Designing a minibinder against activation-induced cytidine deaminase

The target is activation-induced cytidine deaminase: MDSLLMNHKKFLYHFKNVRWAKGRHETYLCYVVKRRDSATSFSLDFGHLRNKNGCHVELLFLRYISDWDLDPGRCYRVTWFTSWSPCYDCARHVADFLRGNPNLSLRIFTARLYFCEDRKAEPEGLRRLHRAGVQIAVMTFKPLYEVDDLRDAFRTLGL

The starting binder is: DDDDDSLIELIVIVNPFSTSDVKTDVTKSEINDDGTYTLTVTITDPDGDEKTTTLTLDKNIRVTPLVTSDGSVVLFLFKK

All structures and outcomes here are computed, so each verdict reflects a predicted interface score and not a measured affinity.

The first design carries Leu66→Phe and is disfavored by the calculation relative to the start. In binder strand 5, either side chain lies against target Phe11, Met139, Thr140 and Phe141. The ring finds no new partner, and contacts shift elsewhere, with binder Thr24 losing a hydrogen bond to target Lys142. Leucine probably fits this hydrophobic patch better, and the start remains the current lead.

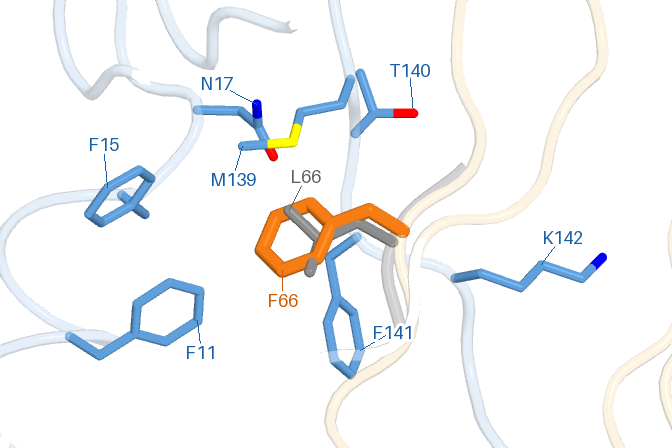
Leu66→Phe near target Phe11, Met139 and Phe141, with the old side chain gray, the new one orange and target residues blue. Each close-up shows one of several predicted models, with close polar atoms joined by dashes; only those that persist from model to model count as bonds in the text.

Lys28→Val, in strand 2, is far inferior by the score. The lysine forms a salt bridge with target Glu146 and rests on Leu144, while its backbone pairs with Tyr145 and Val147. With valine, the binder cannot be placed reliably, perhaps because this site needs a longer or positively charged side chain.

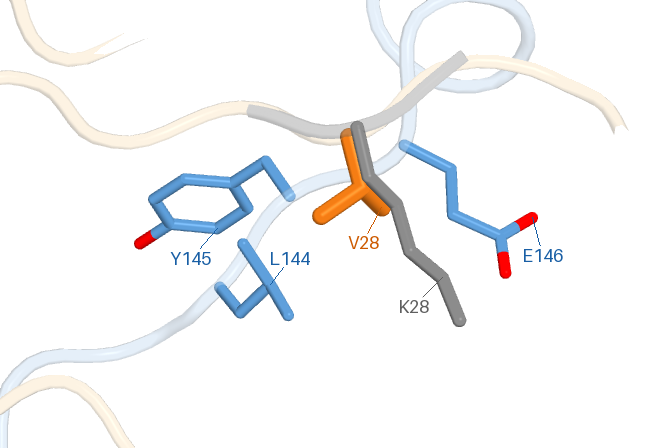
Lys28→Val overlaid on the earlier pose, beside target Leu144, Tyr145 and Glu146.

With the loop mutation Leu7→Tyr, the design is predicted to bind much more weakly. Leucine holds target Met6 through both packing and a backbone hydrogen bond. The variant yields no trustworthy complex, so crowding by the larger ring is only a possible explanation.

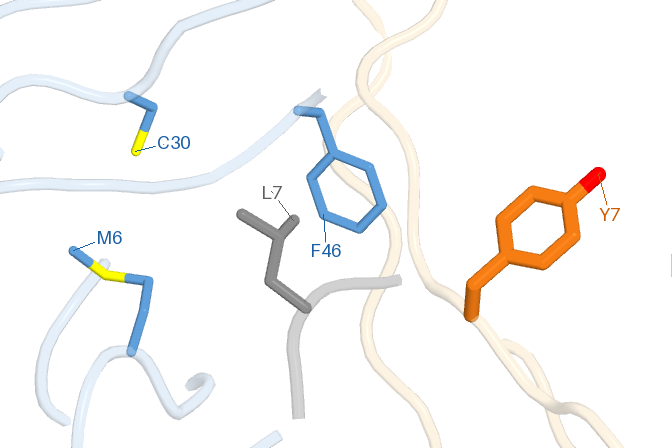
Leu7→Tyr overlaid on the earlier pose, beside target Met6, Cys30 and Phe46.

The calculation strongly disfavors Ser29→Trp. This loop serine only grazes target Val147, yet tryptophan leaves the binding arrangement uncertain. So slight an original contact does not explain the penalty.

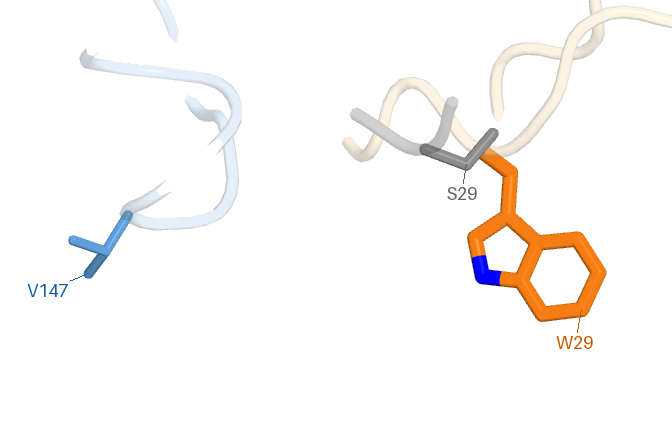
Ser29→Trp beside target Val147.

Val14→Glu is predicted to bind much more tightly. The loop valine hardly reaches target Arg107, whereas glutamate forms salt bridges with both Arg77 and Arg107. Matching these positive charges with a carboxylate likely drives the gain, although contacts near the binder's N terminus also shift. This design becomes the current lead.

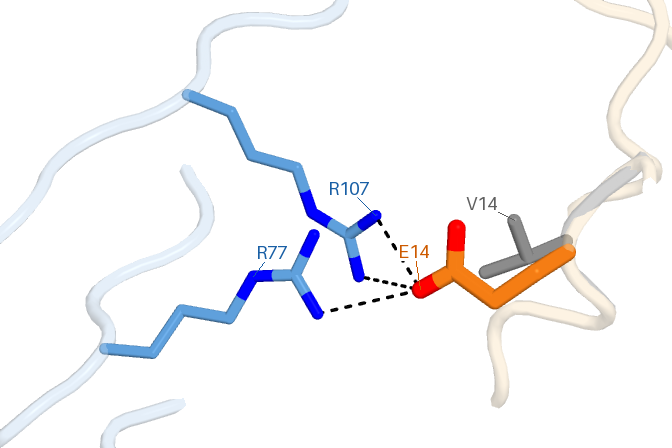
Val14→Glu with target Arg77 and Arg107.

Adding Ser6→Lys leaves the score essentially level. In this loop, serine brushes target Met6 and Asn7, while lysine settles against Asn7. Binder Asp3 meanwhile loses its hydrogen bond to that residue, so the changes may cancel. Serine is retained.

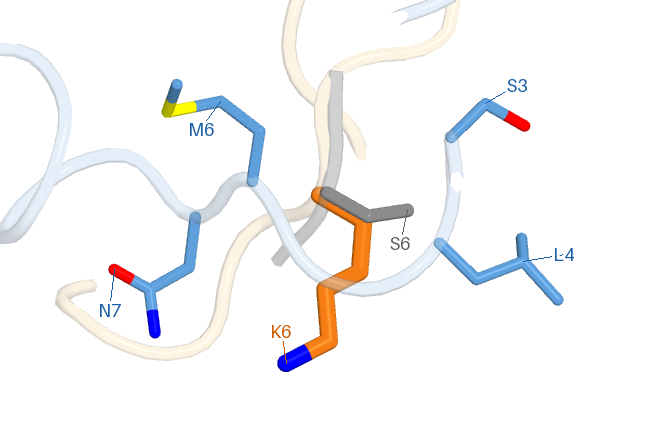
Ser6→Lys near target Met6 and Asn7.

The design with Leu10→Pro is superior to the current lead by the score. Proline keeps the loop's contacts with target Phe46 and Phe81 but gives up Val32. The neighboring binder Glu9 now lies against target Val32 and Phe46 and hydrogen-bonds to Ser43. Proline restricts the backbone and may hold the loop in a shape that lets its neighbor engage. The current lead now carries Pro10 and Glu14.

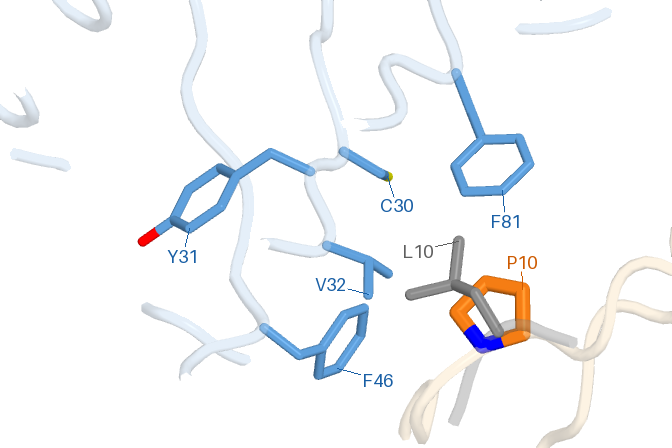
Leu10→Pro among target Val32, Phe46 and Phe81.

Thr27→Phe, in strand 2, is neither favored nor disfavored. In the current lead, threonine only skims target Leu144 and Tyr145, while the ring packs against Tyr145, Val147 and Leu150. Extra hydrophobic contact does not always improve a prediction, and the mutation is not kept.

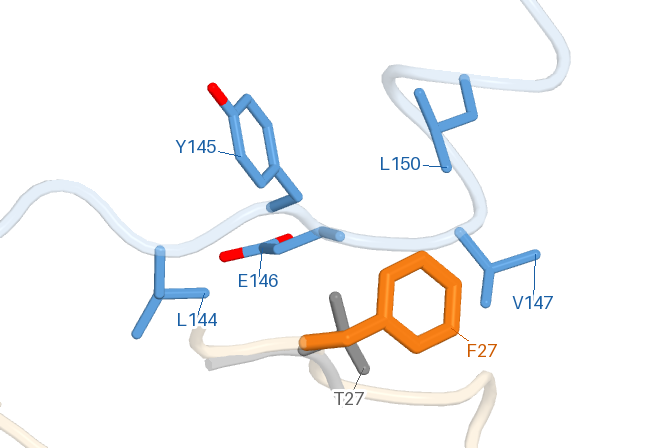
Thr27→Phe near target Tyr145, Val147 and Leu150.

Predicted binding is about the same with Arg62→Lys, in strand 5. Arginine leans on target His8 and hydrogen-bonds to it, whereas lysine scarcely meets it. That interaction appears dispensable, though the current lead keeps arginine.

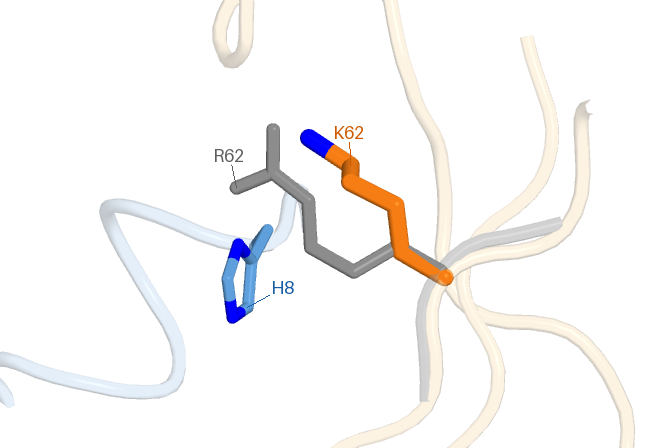
Arg62→Lys beside target His8.

The calculation is indifferent to Asp70→Leu. Either loop residue touches target Ala137, and leucine also reaches Gln135. Neither the negative charge nor the added nonpolar surface seems to matter much here, and aspartate stays.

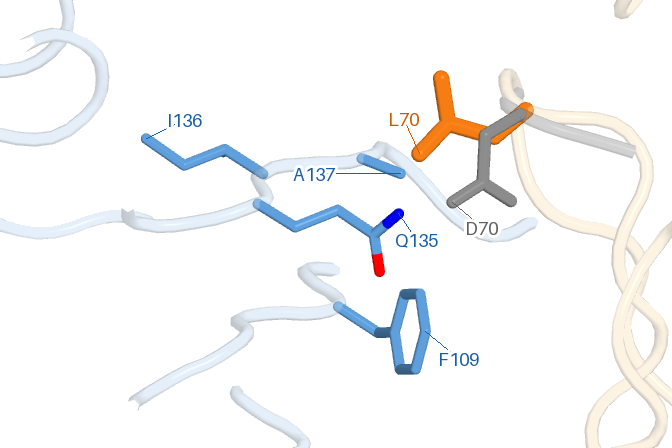
Asp70→Leu near target Gln135 and Ala137.

Val63→Leu, in strand 5, scores on a par with the current lead. The longer side chain turns a glancing contact with target Leu144 into closer packing, apparently too small a gain to register. It is not carried forward.

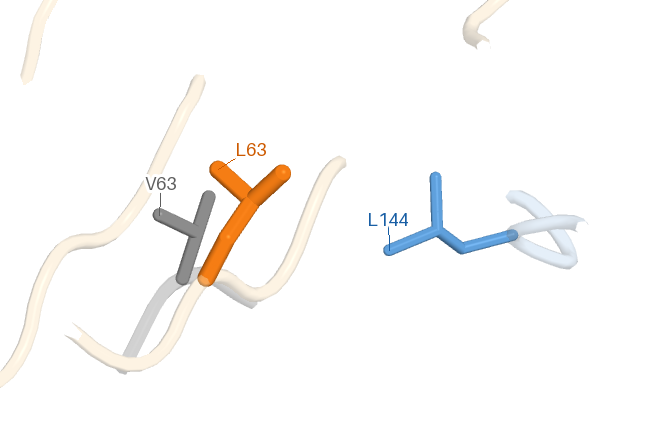
Val63→Leu beside target Leu144.

Further along that strand, Val67→Leu makes no appreciable difference to the score. The backbone hydrogen bond to target Thr140 survives, while packing against Lys142 disappears at no evident cost. The current lead is unchanged.

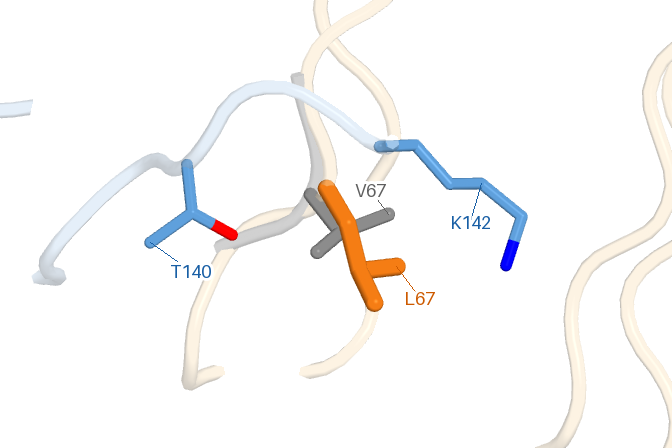
Val67→Leu with target Thr140 and Lys142.

Val67→Gln is predicted to bind about as tightly as the current lead. Glutamine preserves both the backbone bond to target Thr140 and the contact with Lys142, so a polar side chain seems acceptable. New contacts along binder strand 2 bring no clear benefit, and valine stays.

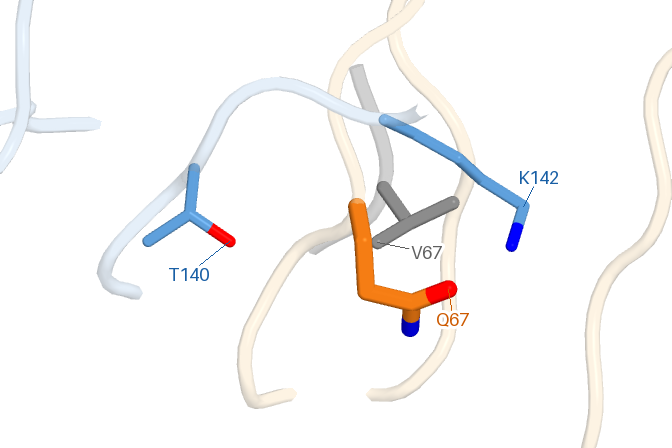
Val67→Gln with target Thr140 and Lys142.

Arg62→Asn comes out neutral in the calculation and is not adopted. Asparagine still hydrogen-bonds to target His8 but lacks arginine's packing. Together with the lysine design, this suggests that binder position 62 requires neither length nor charge.

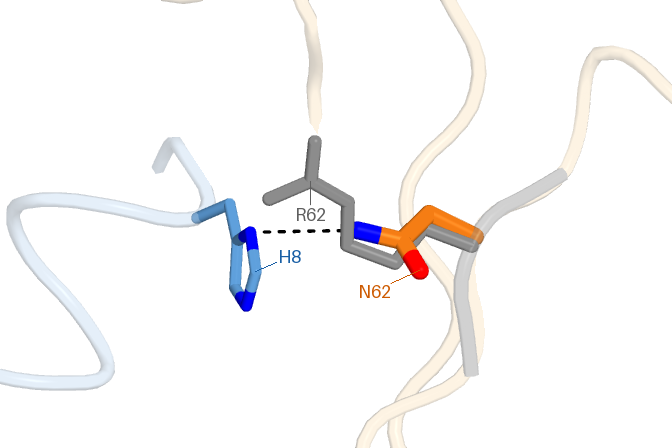
Arg62→Asn beside target His8.

In strand 6, Val74→Met is predicted to bind more weakly. Both residues sit against target Phe81 and Phe109, but with methionine present, binder Val12 loses contact with Phe109. The longer, flexible chain may disturb a cluster that suits compact, β-branched valine, which is retained.

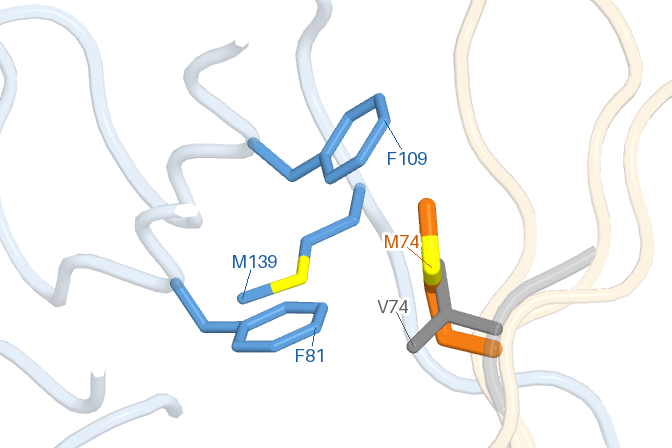
Val74→Met among target Phe81, Phe109 and Met139.

Val67→Ser roughly ties with the current lead and does not replace it. Serine gives up the packing against target Lys142 but keeps the backbone bond to Thr140. Every residue tried here preserves that bond, suggesting that the main chain does the work.

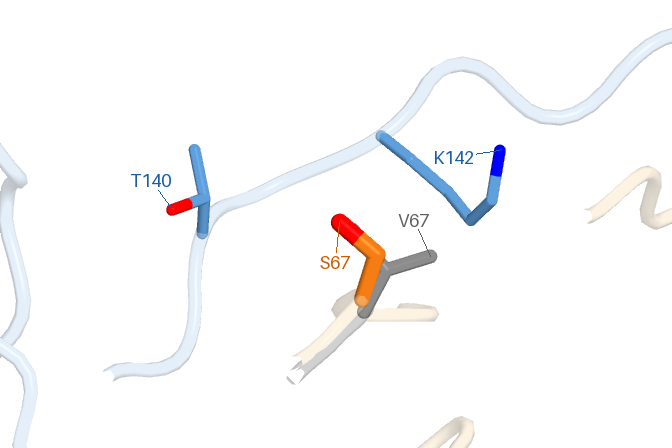
Val67→Ser with target Thr140 and Lys142.

Thr68→Asp, in strand 5, is heavily disfavored by the calculation. Threonine rests on target Phe109, and aspartate touches Ala137 and Met139 as well. A carboxylate in these nonpolar surroundings probably sheds water without finding a compensating partner. Elsewhere, binder Glu14 loses its salt bridge to target Arg77, and binder Glu9 its contacts with target Val32 and Ser43. Threonine stays.

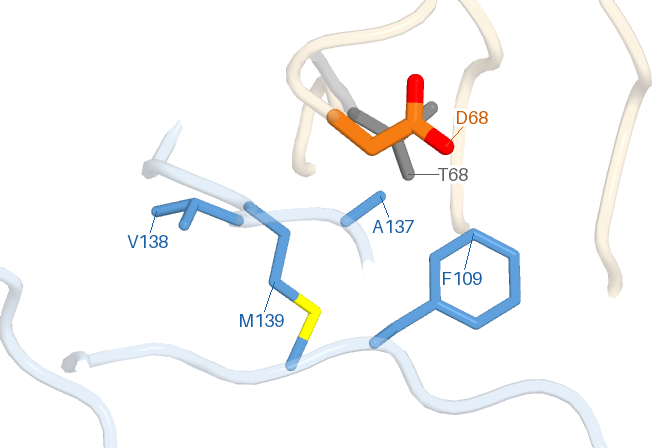
Thr68→Asp near target Phe109, Ala137 and Met139.

The best design overall combines Val14→Glu and Leu10→Pro. It is far superior to the start by the score, and its interface is predicted with confidence.

Its sequence is: DDDDDSLIEPIVIENPFSTSDVKTDVTKSEINDDGTYTLTVTITDPDGDEKTTTLTLDKNIRVTPLVTSDGSVVLFLFKK

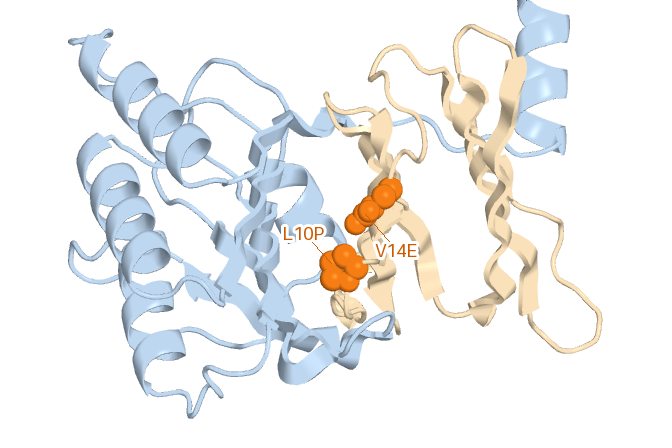
The whole final complex, with the target pale blue, the binder pale orange and the side chains from Leu10→Pro and Val14→Glu as orange spheres.

Against this target, the predictions favor a well-fitted hydrophobic center. Binder Val12, Val74 and Phe76 cover the patch around target Phe81 and Phe109, while binder Leu66, Phe76 and Phe78 gather around target Phe11. Leucine is preferred to phenylalanine at binder position 66, valine to methionine at 74, and uncharged threonine, by a wide margin, to aspartate at 68. Alongside, the backbones of binder Pro65, Val67 and Ser69 pair with target Lys142, Thr140 and Val138.

Around that center, the predictions favor an acidic residue at binder position 14, facing target Arg77 and Arg107, and proline at binder position 10, against target Phe46 and Phe81. They also favor keeping binder Leu7 by target Met6 and binder Lys28 by target Glu146, and avoiding tyrosine at 7, valine at 28 and tryptophan at 29. Binder positions 6, 27, 62, 63, 67 and 70 tolerate the substitutions tried without benefiting from them. Overall, the calculation appears to reward matched charge and shape more than added bulk.